The target is a TfoX N-terminal domain-containing protein from Hyphomicrobiales.

Target sequence: MTARKPTSAAPEAETRLYAAAVAATEGCELKGATMPYTSINGNMYSFLDKNGVVAIRLGEAERVELGQIGGEPYVHESGAAMKEYMSLPSSILADGKSAAGWLTRSLAFAATLKPKATARSKKA

Starting minibinder: GEEEREKAREELLKRMEKFFEKQEKKNPKLAKKFLKRLEKLKKAPDEDFLEALRDLTDDIMPFYPDAEGLEDLMDYIDDYARRFQ

Backbone model:
Amino acid sequence: MTARKPTSAAPEAETRLYAAAVAATEGCELKGATMPYTSINGNMYSFLDKNGVVAIRLGEAERVELGQIGGEPYVHESGAAMKEYMSLPSSILADGKSAAGWLTRSLAFAATLKPKATARSKKA
Amino acid sequence: GEEEREKAREELLKRMEKFFEKQEKKNPKLAKKFLKRLEKLKKAPDEDFLEALRDLTDDIMPFYPDAEGLEDLMDYIDDYARRFQ
Repeated sequence: MTARKPTSAAPEAETRLYAAAVAATEGCELKGATMPYTSINGNMYSFLDKNGVVAIRLGEAERVELGQIGGEPYVHESGAAMKEYMSLPSSILADGKSAAGWLTRSLAFAATLKPKATARSKKA
Repeated sequence: GEEEREKAREELLKRMEKFFEKQEKKNPKLAKKFLKRLEKLKKAPDEDFLEALRDLTDDIMPFYPDAEGLEDLMDYIDDYARRFQ
């Protein structure tokens, strides 16, 4: 069978680094196992793709700043260009304090977005 | 057993179908493409189902990152994969 244990084989190191960075970031909750991600109020703001690239959602100023140090607009391998998402350079992911700093800024941006209802909260 | 897995698979597929159908009002062409991919997933051999599920799931977040119910669906997919990997 193919190596479809999706979070363990191909991105093992990046999976560990991403999980550690999320755990080190106040207010961030790691979700998902098949594809790890973070969200707030129903708005996703980071995830780890199957190739080990962390995608991180940011406001414009932060995207410019990250771009100056190696981040690039994130395009999923399916061809989906994800608005407001940047790749997080592997050197930043490997530096837990730096990664947590960027996750904090991403969380702050996502917290400004309109909340998305779950099935239960929708009745409110 | 096999009966438990098949029942869980049927429930998973029903939840995925409901999720994509809910998206039709906003973007019917995209939702139709995902529903078509879901029909292919329904036909995947048992041995390949988890891989096919992962391949489809990898595309949900990039195309529906802010969709209502996405986290609930992802939770269910993760639970299925954990139970039957």

All structures and binding changes described here are computational predictions, not laboratory measurements.

## Candidate 1: M61F

M61, in the binder's third helix, packs against target M35, Y37, M44 and F47. Changing it to phenylalanine is predicted to be tolerated, with no real gain, so the starting design remains the current lead. The ring trades Y37 for target M82, suggesting that either hydrophobic side chain suits this patch.

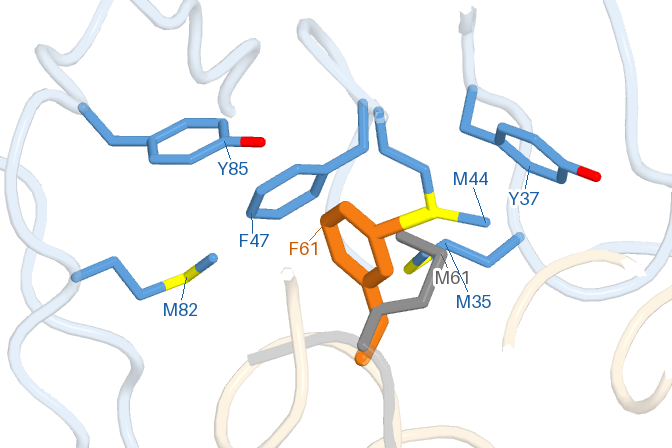
M61F near target M35, Y37, M44, F47 and M82, with the old side chain gray, the new one orange and target residues blue. Throughout, dashed lines are the polar contacts of just the one model drawn; only those that persist from model to model count as bonds in the text.

## Candidate 2: D75L/A81V

Both edits fall in the binder's fourth helix, where D75 grazes target Y37 and A81 grazes target T34. Predicted affinity increases, and the pair becomes part of the current lead. V81 packs on target A33 and T34, while L75 still only brushes Y37 and binder D78 loses its hydrogen bonds to T34. Added nonpolar contact may explain the gain, but neither edit is tested alone.

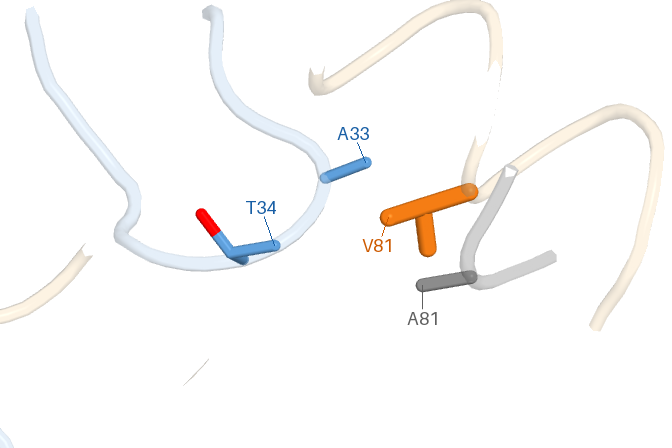
A81V beside target A33 and T34.

## Candidate 3: D72S/D78Y

In the same helix, D72 packs on target T118 and hydrogen-bonds to the backbone of A119. D78 rests against target G32 and A33, hydrogen-bonding to the A33 backbone. This candidate scores far below the current lead and is dropped. No reliable binding pose emerges. Losing these polar anchors is a plausible cause, though the two effects cannot be separated.

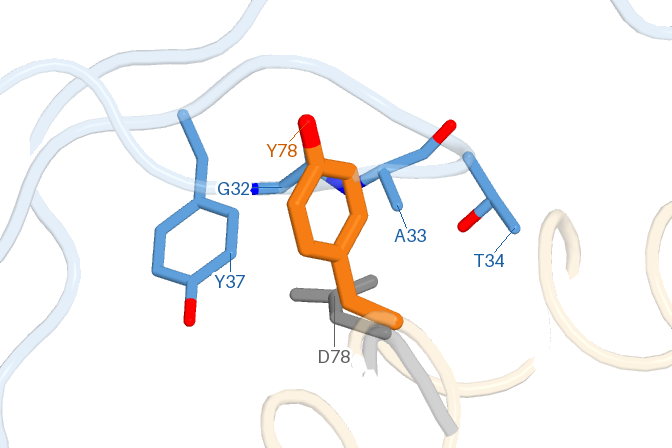
D78Y laid onto the earlier design's pose, near target G32, A33, T34 and Y37.

## Candidate 4: D78S

Here only binder D78, the partner of target G32 and A33, changes. Predicted affinity decreases sharply, and the edit is discarded. The complex cannot be modelled with confidence. Serine is polar but shorter and uncharged, so it probably cannot replace the carboxylate's hold on the target backbone.

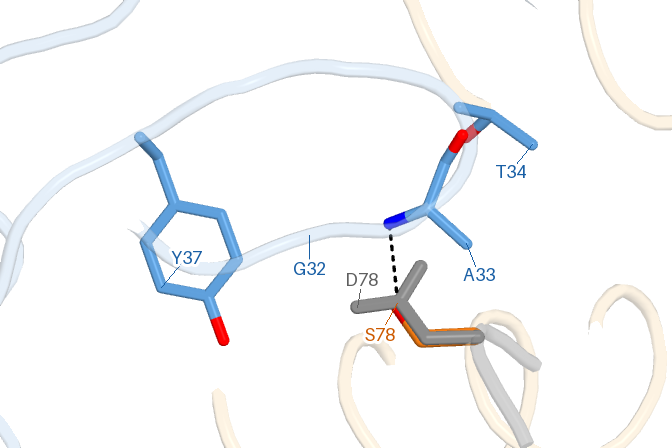
D78S near target G32, A33, T34 and Y37.

## Candidate 5: D55N/I77L

Binder D55, in the third helix, only skims target S8, and I77, in the fourth, skims target T34. Together the edits are predicted to diminish binding and are not kept. N55 stays marginal and L77 now packs on T34, so the contacts explain neither the loss nor which edit causes it.

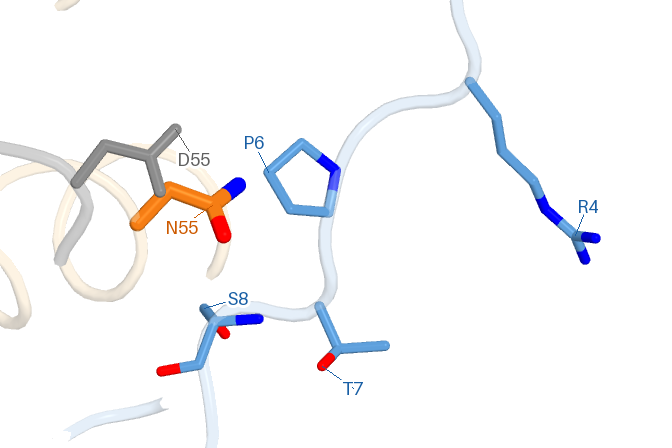
D55N near target R4, P6, T7 and S8.

## Candidate 6: V81L

Binder V81 packs on target A33 and T34. With leucine there, the candidate scores below the current lead, and valine stays. L81 keeps T34 but loses A33, and gains elsewhere, including a salt bridge from binder D58 to target K50, do not compensate. The more compact valine probably fits this loop better.

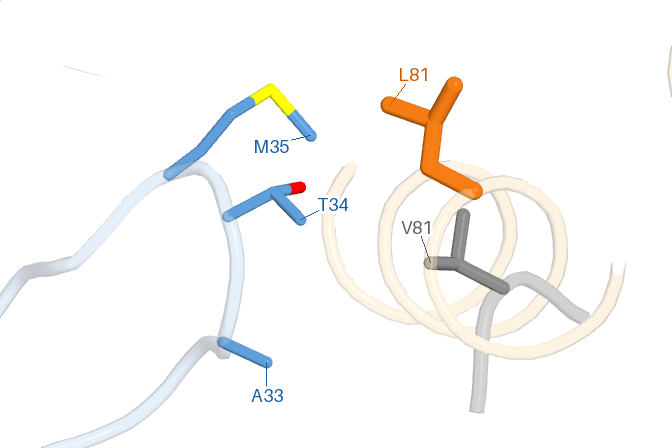
V81L beside target A33, T34 and M35.

## Candidate 7: D78W

Tryptophan replaces the binder aspartate that lies against target G32 and bonds to the A33 backbone. The edit is predicted to be highly damaging and is rejected. No dependable pose is found. Since small serine also fares badly, the missing carboxylate is a likelier common cause than bulk.

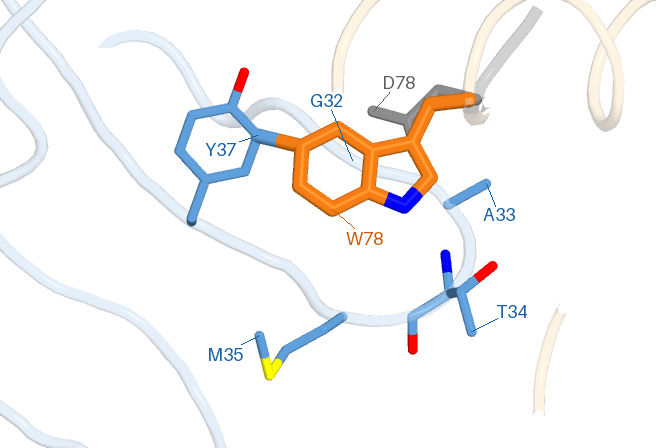
D78W near target G32, A33, T34, M35 and Y37.

## Candidate 8: E71Y

E71, in the binder's fourth helix, forms a salt bridge with target K31 and a hydrogen bond with S39. Tyrosine is predicted to diminish binding greatly, so the current lead stands. The binder has no convincing placement on the target. A neutral ring cannot supply the salt bridge and may fit poorly among these polar groups.

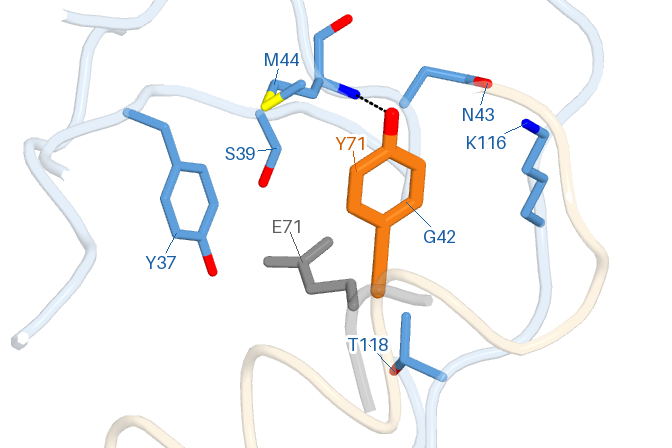
E71Y near target Y37, S39, M44 and K116.

## Candidate 9: P62T

P62, in the binder's third helix, packs on target H76. Threonine is predicted to boost binding and is carried forward. T62 packs on target F47 and M82, while binder M61 gives up M44 and F47 for Y37. Removing proline may let this stretch settle differently, bringing threonine's methyl group against the hydrophobic patch.

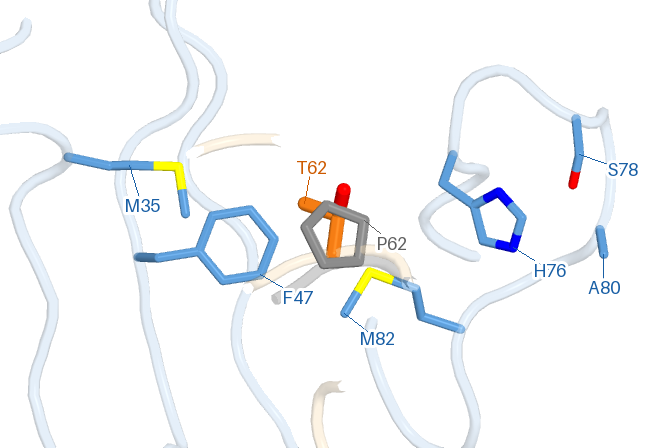
P62T near target M35, F47, H76 and M82.

## Candidate 10: D58P

One helical turn earlier, binder D58 packs on target M35. Proline is predicted to be advantageous and joins the current lead. P58 keeps the M35 contact, binder T57 now packs on target T34, and binder T62 gains M35 and a backbone hydrogen bond to target H76. A nonpolar ring probably suits methionine better than a carboxylate does. Proline often disrupts helices, but here its constraint may help position its neighbours.

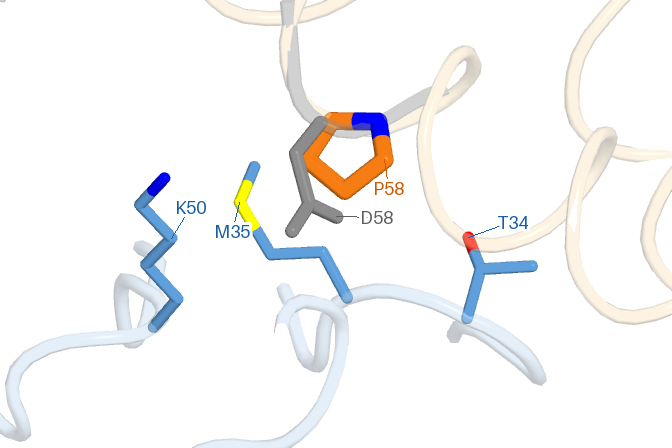
D58P near target T34, M35 and K50.

## Candidate 11: T57G

This edit removes the side chain of binder T57, which packs on target T34. Predicted affinity is essentially unchanged, and threonine is retained. G57 hardly reaches T34, but binder P58 picks up that contact, possibly offsetting the loss. Binder T62 also loses M35 and its bond to H76 on the target, so those contacts appear replaceable.

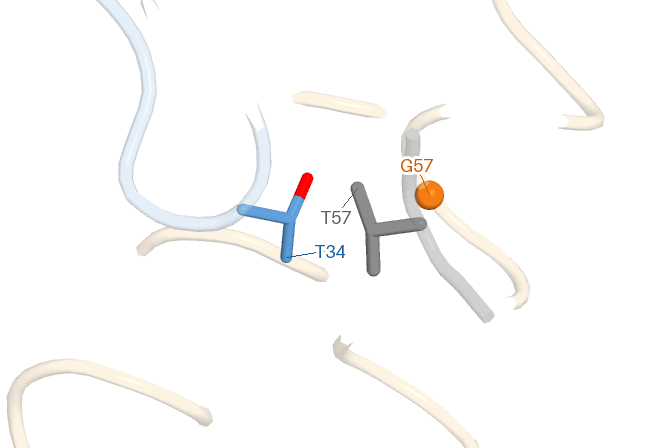
T57G beside target T34.

## Candidate 12: P58K

Binder P58 sits against target M35. Lysine scores far below the current lead and is set aside. K58 still packs on M35 and adds a hydrogen bond to the target's S8 backbone, but binder T62 loses target M82 and binder E71 loses its bond to target Y37. With both aspartate and lysine trailing proline, the position seems to favor a compact, rigid, uncharged residue.

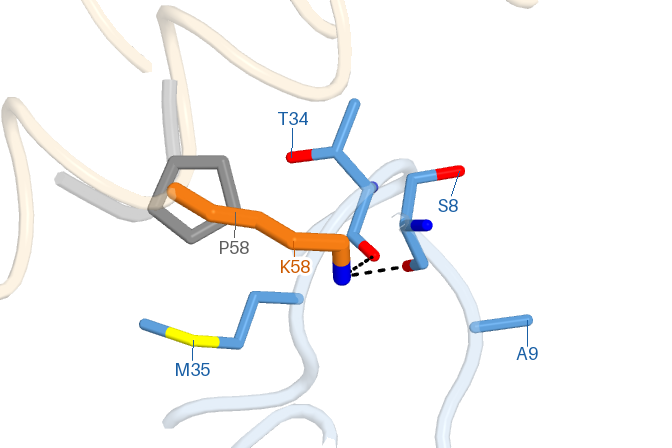
P58K near target S8, A9, T34 and M35.

## Candidate 13: F63Y

F63, in the binder's third helix, packs on target H76 and S78. Tyrosine is predicted to be neutral and is not adopted. Y63 keeps H76 but not S78, and its hydroxyl finds no hydrogen-bond partner on the target, which may be why it adds nothing.

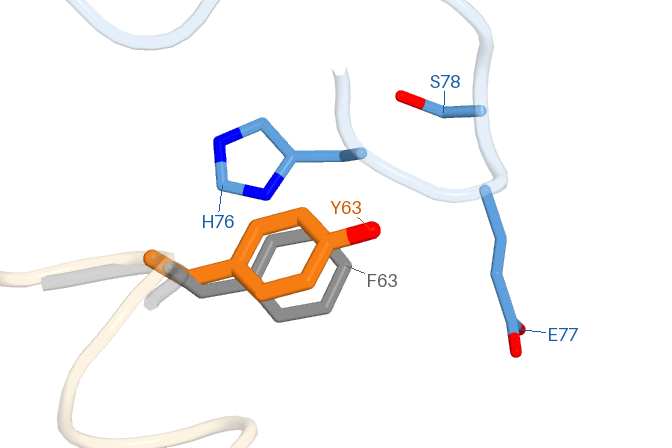
F63Y beside target H76, E77 and S78.

## Candidate 14: M61W

In the current lead, binder M61 packs on target M35 and Y37. Predicted affinity decreases with tryptophan, so methionine remains. W61 additionally reaches target M44, but neighbouring binder T62 loses target M35, F47 and its bond to H76. Phenylalanine is tolerated in the starting design, so the larger indole may exceed the available room.

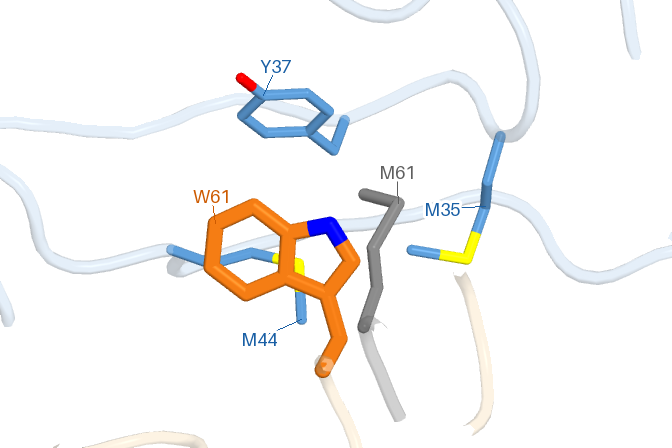
M61W against target M35, Y37 and M44.

## Candidate 15: E51D

E51, in the binder's third helix, lightly touches target P6, T7 and S8. The shorter acid scores level with the current lead and is not taken up. D51 merely grazes target K5, consistent with a peripheral position.

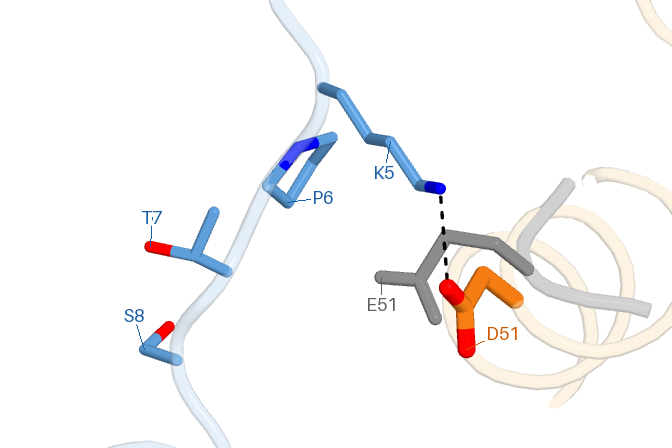
E51D near target K5, P6, T7 and S8.

## Candidate 16: E68D

E68, in the loop between the binder's third and fourth helices, packs on target K116. Aspartate is predicted to be tolerated, leaving the current lead in place. D68 has little contact with K116, but binder D66 gains a backbone hydrogen bond to it, which may even things out.

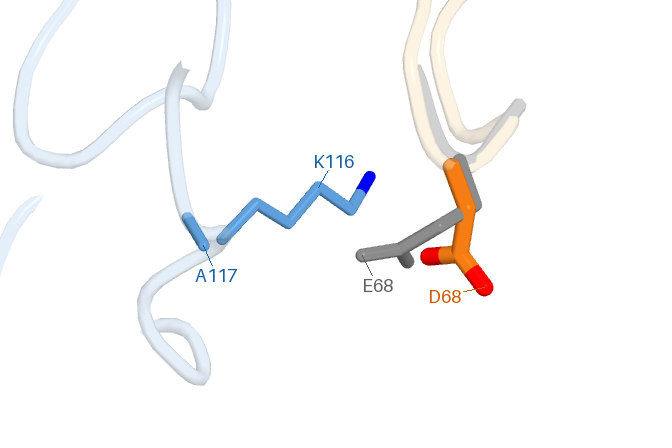
E68D beside target K116 and A117.

## Candidate 17: D78S

This edit returns in a binder that now carries P58 and T62, with D78 still bonded to the target's A33 backbone and packed on G32 and A33. It is again predicted to be severely damaging and is rejected. The binder adopts a different pose, with S78 against target E77. The aspartate apparently helps fix the binding orientation, even with an improved third helix.

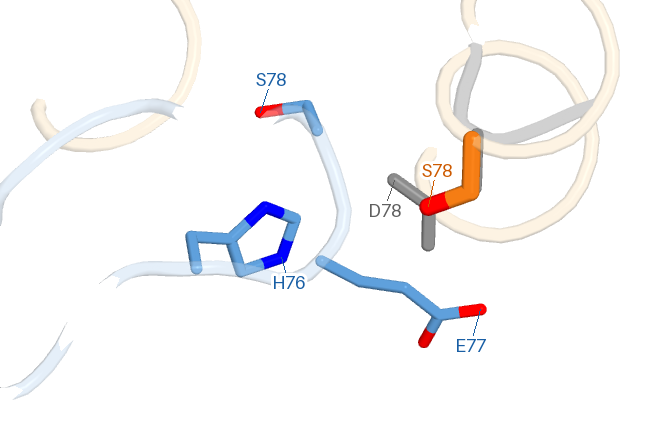
D78S near target H76, E77 and S78, with the old binder laid onto the new pose.

## Candidate 18: I77H

Binder I77 makes only glancing contact with target T34. Histidine leaves predicted affinity about where it is and is not carried forward. H77 is equally distant from the action, just brushing T34, so this position probably contributes little directly.

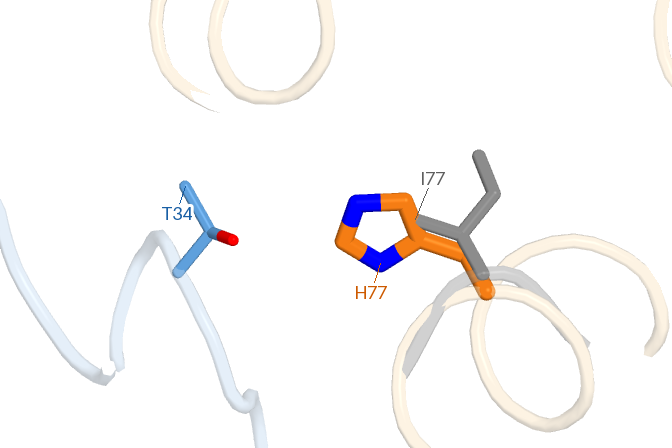
I77H beside target T34.

## Candidate 19: E51R

This edit reverses the charge of binder E51, at the fringe of target P6, T7 and S8. The candidate scores on a par with the current lead, which is kept. R51 makes no persistent target contact. Together with E51D, this suggests that neither charge nor length matters much here.

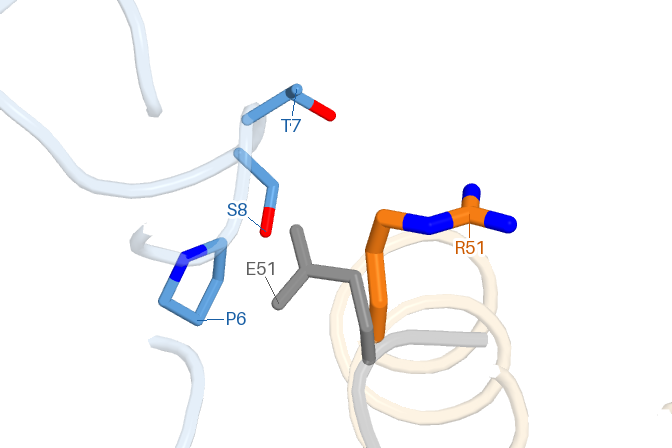
E51R near target P6, T7 and S8.

## What the predictions favor

The best design is candidate 10, which carries D58P/P62T/D75L/A81V. It scores far above the starting design, and its interface is predicted with confidence.

Final minibinder: GEEEREKAREELLKRMEKFFEKQEKKNPKLAKKFLKRLEKLKKAPDEDFLEALRDLTPDIMTFYPDAEGLEDLMLYIDDYVRRFQ

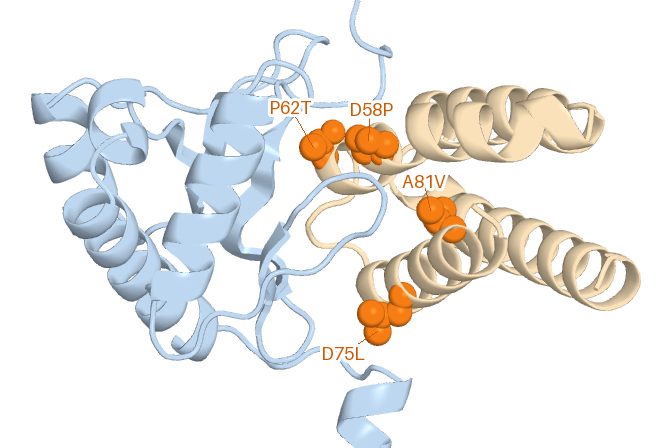
The final complex, with the target pale blue, the binder pale orange and side chains that differ from the start as orange spheres.

The predictions favor two acidic anchors in the binder's fourth helix. D78 bonds to the target's A33 backbone, and E71 pairs with target K31 while hydrogen-bonding to Y37 and S39. Every candidate that replaces either has much weaker predicted binding. Binder D66 (with target R57) and D72 (with target T118 and A119) add polar contacts, though neither is tested alone.

The target's hydrophobic surface of M35, Y37, F47 and M82 favors modestly sized, uncharged partners on the third helix: proline at 58, methionine or possibly phenylalanine at 61, and threonine at 62. An aromatic ring at binder position 63 covers target H76. On the fourth helix, valine at 81 fits against target A33, and its companion edit, leucine at 75, packs on target R120 in the final model.

Binder positions 51, 57, 68 and 77 accept the single edits tried without predicted benefit. The predictions argue against removing the acids at 71 or 78, placing lysine at 58, or enlarging 61 to tryptophan or 81 to leucine.